User: How can a small helical binder grip a surface where greasy side chains lie among clusters of charge? The target is a nucleotidyltransferase from a Candidatus Woesearchaeota archaeon.

Target sequence: MKIKGKVVILDKILNNLDKLVIDFVNVLKRHTDYVLVSGYVAILFGRSRISEDIDILIPKIDEGNFKKLYKDLSKEFWCINEEEISELFELLQTKHSIRFARKKKVIPNIELKFADSLIDKETLKEKAKVKIRGVTLFISPIEIQIPYKLIVLGSEKDKEDALHLKEVFKGHVSEEKIKYYESLIKEYGK

Starting minibinder: MTEEEKKEVRRLARQAKERLFVEFYLGKQLGEARGDSEEEKEAREAEFIGKKKALSAIASALLNQ

This is the structural model for those sequences.
């Protein structure tokens, strides 16, 4: 792993989960900005566990743009929710997620949500770039992920993920930023 | 059907679809604990997909009268 400024360079062999994310993001990025969050980020950096959910935040887009995105995604994926497009948009607007998987599969799946909270918007604004064998992905900043996993998510897996990220990025994260985001989450989080 | 009745059908269908996903996830966790084969995992996925699509078809039929 190499870090050049705000860019993380990984020399990782892409697995089937990575290929799912890349295929989904290649469609998604033609329509909107995005950021990968939560468990997949830890796995990307060597956490030795299986994740069955990939979490993605996007900016709030209007219904017309959402419909275009949905139609493109539907060429290769299906929405597990099995709702009409307008109902899916309503779910996103009311702070719910919608889930996509490869056709005829349910697991793994991608959980898509509009960025709503202050920390969600900060995550999109401050997203970090990861380059893997010529592929670019955008991830939540490590300084946001660590307190988010500890305070908001809080499972044993999340605590282990946070510890793993602290170790992998030792000397490359700002403890001041971690404390800042911790405070932001405690005051405005959820 | 009135617009209110249509909204209630959509609400009930969404609730039923959400319950199917919860049941699928519980079945998956139990299957993992007992060491289900890949064939058993695939069968569970296929069953869930079939039930979800059937429920959606029923709801669509009711809403398009």
């Amino acid at each position: 792993m190499k870090i050049k400024g705000k860019v993380v360079i990984l020399d990782k062999i892409l697995n089937n989960l990575d290929k799912l994310v890349i295929d989904f993001v290649n469609v998604l990025k033609r329509h909107t900005d995005y950021v990968l969050v939560s468990g997949y980020v830890a796995i990307l950096f060597g956490r030795s566990r299986i994740s069955e959910d990939i979490d993605i935040l996007i900016p709030k887009i209007d219904e017309g743009n959402f419909k275009k995105l949905y139609k493109d995604l539907s060429k290769e994926f299906w929405c597990i929710n099995e709702e009409e497009i307008s109902e899916l948009f309503e779910l996103l607007q009311t702070k719910h997620s919608i889930r996509f998987a490869r056709k005829k599969k349910v697991i793994p799946n991608i959980e898509l949500k509009f960025a709503d909270s202050l920390i969600d918007k900060e995550t999109l604004k401050e997203k970090a770039k990861v380059k893997i064998r010529g592929v670019t992905l955008f991830i939540s900043p490590i300084e946001i992920q660590i307190p988010y996993k500890l305070i908001v998510l809080g499972s044993e897996k999340d605590k282990e993920d946070a510890l793993h990220l602290k170790e992998v990025f030792k000397g490359h994260v700002s403890e001041e930023k971690i404390k800042y985001y911790e405070s932001l989450i405690k005051e405005y989080g959820k | 059907m009135t617009e209110e009745e249509k909204k209630e059908v959509r609400r009930l269908a969404r609730q039923a679809k959400e319950r199917l996903f919860v049941e699928f996830y519980l079945g998956k966790q139990l299957g993992e604990a007992r060491g289900d084969s890949e064939e058993e995992k695939e069968a569970r996925e296929a069953e869930f997909i079939g039930k979800k699509k059937a429920l959606s078809a029923i709801a669509s039929a009711l809403l398009n009268q």

Advisor: It has to cover nonpolar groups while accommodating the charges around them. The target offers Trp78, Ile80, Val106 and Ile107, flanked by acidic Glu52, Glu82, Glu83 and Glu87 and basic Arg99, Lys104 and Lys105, many of them in loops. The binder faces these with two helices. All structures and binding outcomes here are computed predictions, with no experimental measurement behind them.

Each design makes one substitution in the template, meaning the best binder so far.

User: What does S56D do in the binder's second helix?

Advisor: It is predicted to be very damaging. Ser56 hydrogen-bonds to the backbone of the target's Glu82, whereas the aspartate design cannot be placed reliably. A negative charge beside this acidic loop is the likely problem.

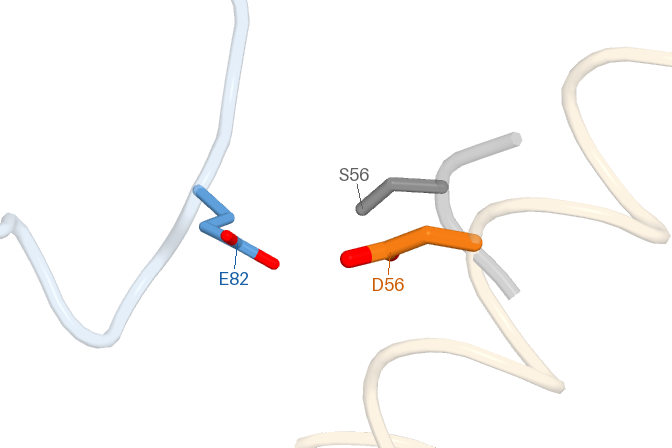
S56D near the target's Glu82, with the old side chain gray, the new one orange and target residues blue. Dashes in these pictures mark polar contacts in a single prediction; only those that persist from model to model count as bonds in the text.

User: And R14N, in the first helix?

Advisor: This design is expected to be a weaker binder. Arg14 forms a salt bridge with the target's Glu87 and rests against Leu91. Asparagine only grazes Glu82 and Glu87, probably lacking both the reach and the charge to replace it.

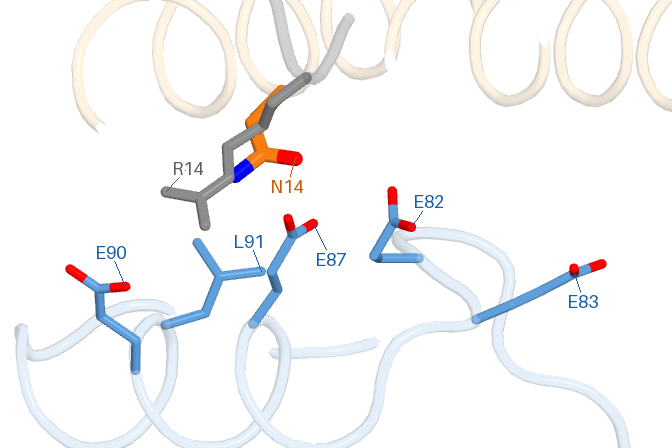
R14N with the target's Glu82, Glu83, Glu87, Glu90 and Leu91.

User: How does Y25H fare?

Advisor: It comes out far behind in the prediction, with no dependable binding arrangement. Tyr25, in the first helix, only brushes the target's Glu52, so its contacts do not explain a loss this large.

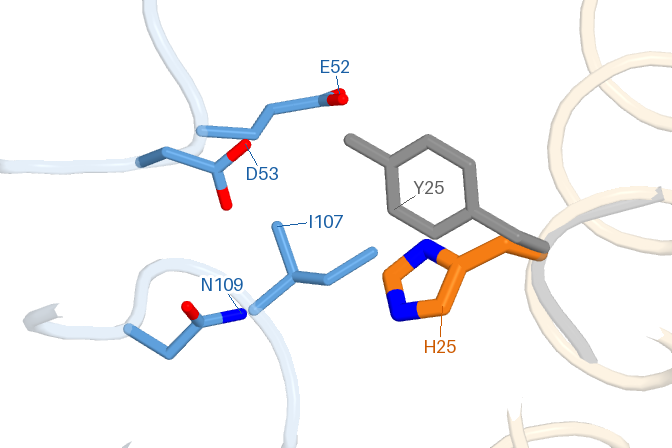
Y25H laid onto the template's pose, with the target's Glu52, Asp53, Ile107 and Asn109.

User: What about R10M, early in that helix?

Advisor: It is predicted to be tolerated, with no real gain. Arginine and methionine alike make only glancing contact with the target's Glu87, suggesting a peripheral position. Some neighboring salt bridges rearrange, and the starting sequence remains the template.

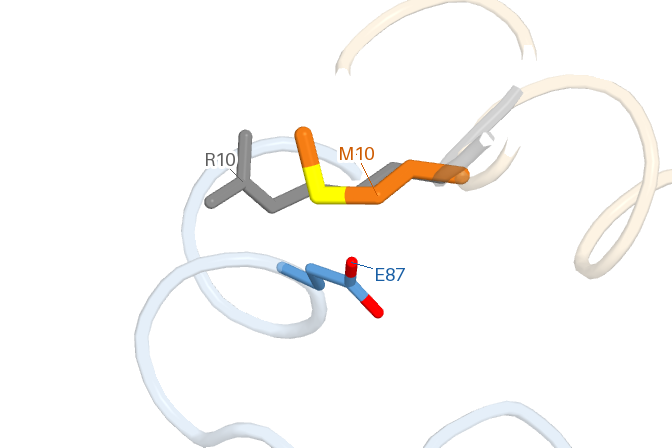
R10M beside the target's Glu87.

User: What happens with F24L?

Advisor: The substitution is expected to reduce affinity. Phe24, in the first helix, lies against the target's Val106 and Ile107, and leucine touches the same pair. The broader aromatic ring may cover them better. The binder's Tyr25 gains hydrogen bonds to the target's Asp53 and Asn109, but its Lys17 and Glu45 lose bonds to the target backbone.

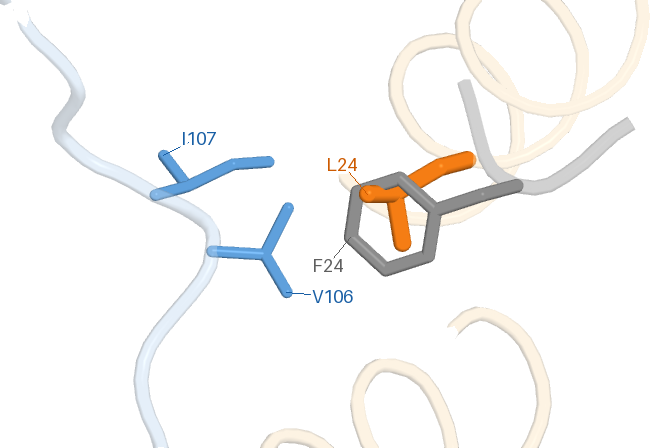
F24L against the target's Val106 and Ile107.

User: How about E45K, in the second helix?

Advisor: This design is predicted to bind far more weakly. Glu45 nestles against the target's Lys105 and Val106, forming a salt bridge with the lysine and hydrogen bonds to the backbone of Val106 and Ile107. The substitution leaves the placement uncertain, plausibly because it brings positive charge to a basic loop.

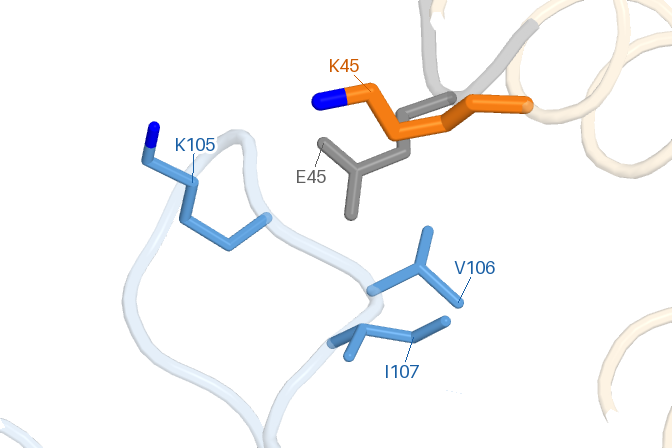
E45K with the target's Lys105, Val106 and Ile107.

User: And E45M at the same position?

Advisor: Methionine comes out behind in the prediction, though less severely than lysine. Again no trustworthy arrangement emerges. A neutral side chain should avoid repulsion, but it cannot supply glutamate's attraction to the target's Lys105.

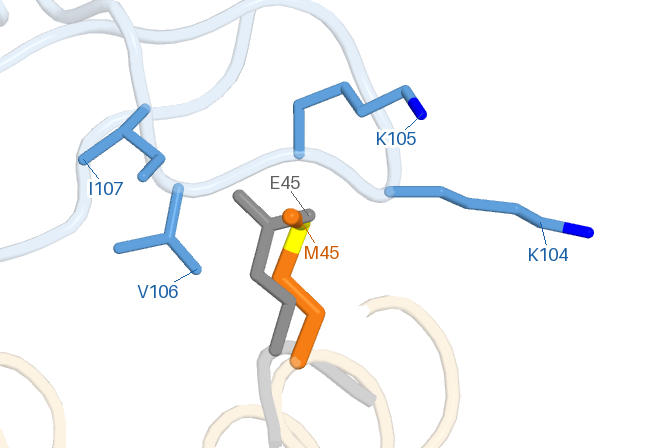
E45M beside the target loop from Lys104 to Ile107.

User: What does K17Y do in the first helix?

Advisor: It is expected to reduce affinity sharply. Lys17 forms a salt bridge with the target's Glu83 and a hydrogen bond to the backbone of Glu82. The tyrosine design has no reliable position on the target; a bulky, neutral ring presumably suits this acidic loop less than a flexible, positive chain does.

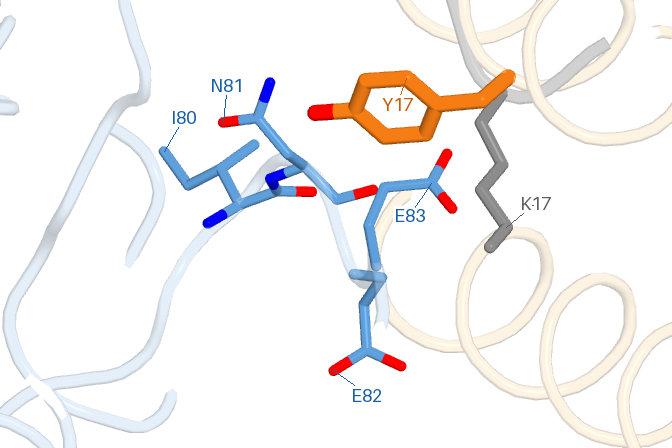
K17Y laid onto the template's pose, with the target's Ile80, Asn81, Glu82 and Glu83.

User: What about K52M, in the second helix?

Advisor: This is predicted to be advantageous, and it becomes the template. Lys52 hydrogen-bonds to the backbone of the target's Ile80 and leans on Asn81 and Glu82. Methionine simply rests on Ile80, a nonpolar match.

Meanwhile, the target's Glu82 forms salt bridges with the binder's Arg14 and Lys17 instead of Lys53, and Lys17 gives up its earlier bonds. The benefit could come from the packing, this rearrangement, or both.

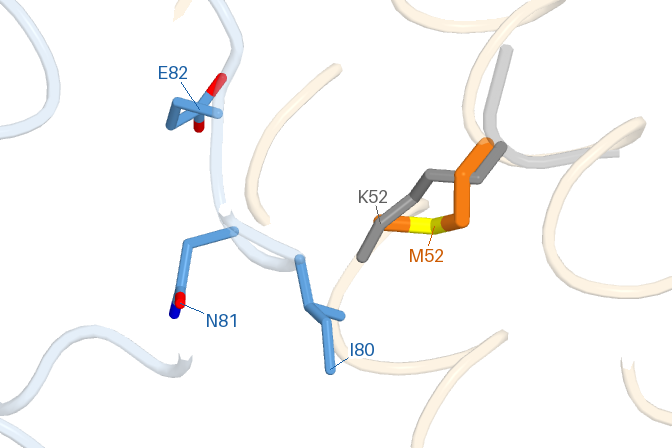
K52M with the target's Ile80, Asn81 and Glu82.

User: How does K28H fare in the first helix?

Advisor: The design is predicted to bind more tightly, so His28 joins Met52 in the template. Lys28 forms a salt bridge with the target's Glu52 and touches Ile107. Histidine hydrogen-bonds to Glu52 and lies against both residues. Its compact polar ring may suit this boundary between charged and nonpolar surface.

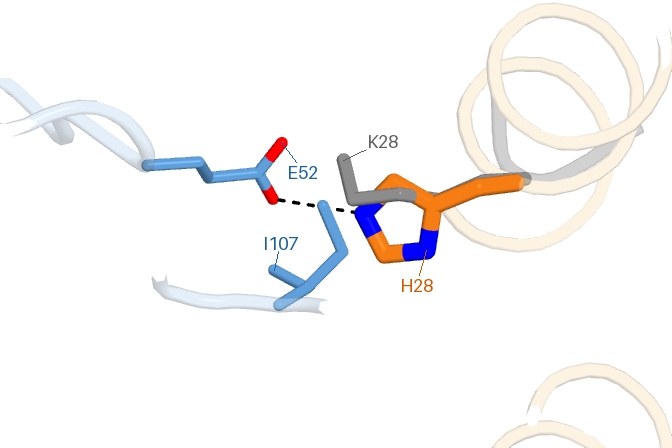
K28H with the target's Glu52 and Ile107.

User: And F21Y, on the same helix?

Advisor: Predicted affinity is essentially unchanged, and the template keeps Phe21. That ring sits against the target's Ile80 and Arg99. Tyrosine preserves these contacts, also touches Val106, and hydrogen-bonds to Arg99 and Asn109. The new bonds may only repay the cost of taking the hydroxyl out of water.

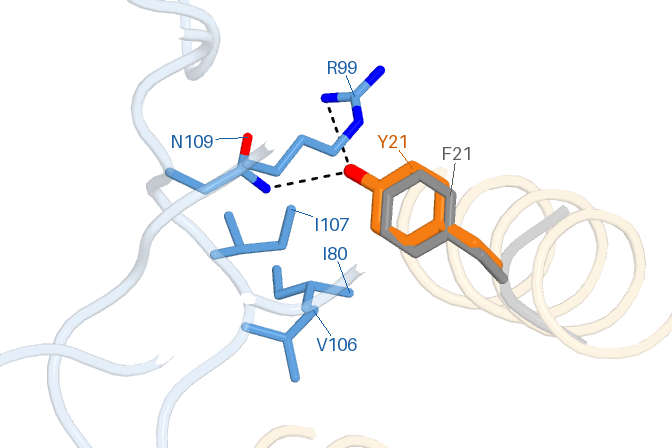
F21Y among the target's Ile80, Arg99, Val106, Ile107 and Asn109.

User: What happens with E45D?

Advisor: It comes out level in the prediction, and Glu45 stays. The shorter aspartate touches the target's Val106 but loses the Lys105 salt bridge and the backbone hydrogen bonds. Set beside lysine and methionine, this suggests that negative charge near the loop matters more than those particular bonds.

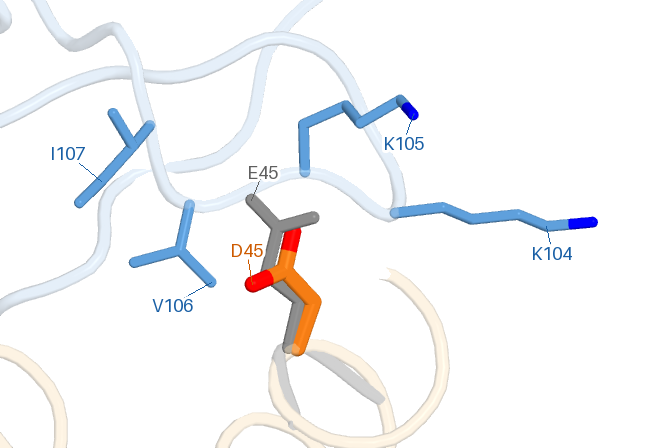
E45D beside the target loop from Lys104 to Ile107.

User: What does S56N do?

Advisor: It is expected to enhance affinity and is carried forward. In the current template, Ser56 scarcely reaches the target's Glu83. Asparagine settles against that residue and hydrogen-bonds to it. The longer amide seems to bridge the gap without adding negative charge.

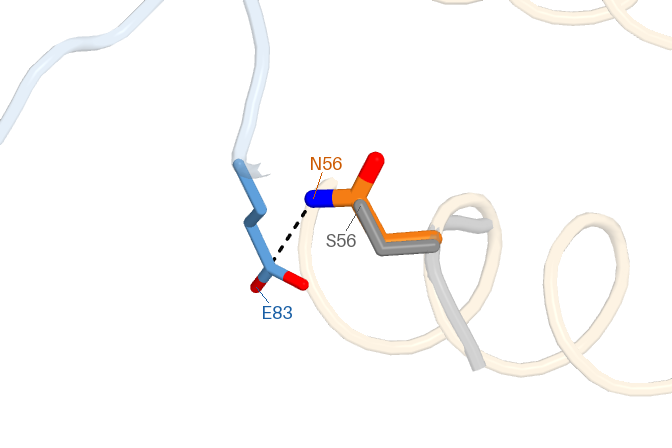
S56N beside the target's Glu83.

User: How about E45R?

Advisor: This design is expected to be a much weaker binder. Arginine still touches the target's Lys105 and Val106, and it hydrogen-bonds to the backbone of Lys104. However, glutamate's bonds are gone, and its salt bridge gives way to a positive charge close to Lys105. The binder's Arg14 also loses its bridge to the target's Glu87. As with lysine, charge repulsion is a likely cause.

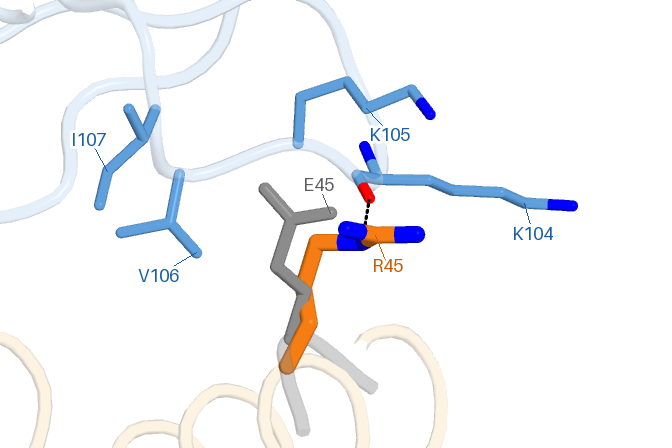
E45R beside the target loop from Lys104 to Ile107.

User: And N56D?

Advisor: The substitution is predicted to be damaging, so Asn56 stays. Its hydrogen bond and packing with the target's Glu83 disappear, leaving two negative groups close together. Since the side chains are nearly the same shape, the result points to charge and the loss of a hydrogen-bond donor.

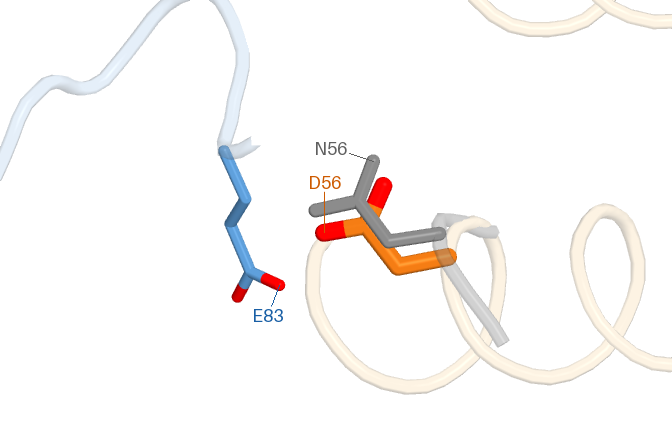
N56D beside the target's Glu83.

User: Which design is best overall?

Advisor: The one combining K52M, K28H and S56N. It comes out far ahead of the start in the prediction, with a confidently modelled interface.

Final sequence: MTEEEKKEVRRLARQAKERLFVEFYLGHQLGEARGDSEEEKEAREAEFIGKMKALNAIASALLNQ

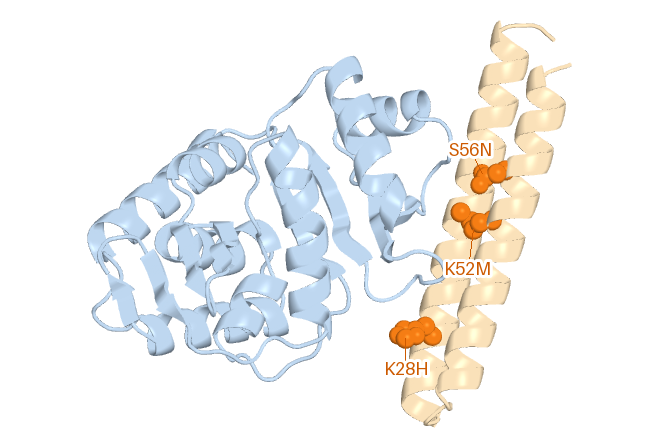
The final complex, with the target pale blue, the binder pale orange and side chains that differ from the start as orange spheres.

User: What does this target want from a binder?

Advisor: The predictions favor a nonpolar center with well-matched polar edges. The binder's Phe21, Phe24, Phe48 and Ile49 together cover the target's Trp78, Ile80, Val106 and Ile107, although positions 48 and 49 are untested. Phenylalanine is preferred to leucine at 24, and either phenylalanine or tyrosine serves at 21. Tyr25, which ends up against Ile107, is worth keeping. Methionine is favored over lysine at 52, though it has no clear target contact in the final model.

At the edges, the predictions favor long, positive side chains at binder positions 14 and 17: Arg14 reaches the target's Glu82, Glu87 and Glu90, and Lys17 pairs with Glu82. Histidine at 28 suits the target's Glu52, a neutral amide at 56 suits Glu83, and an acid at 45 suits the loop around Lys105.

They disfavor histidine at 25, losing the charge at 14, 17 or 45, and placing like charges together, as with aspartate at 56 or lysine or arginine at 45.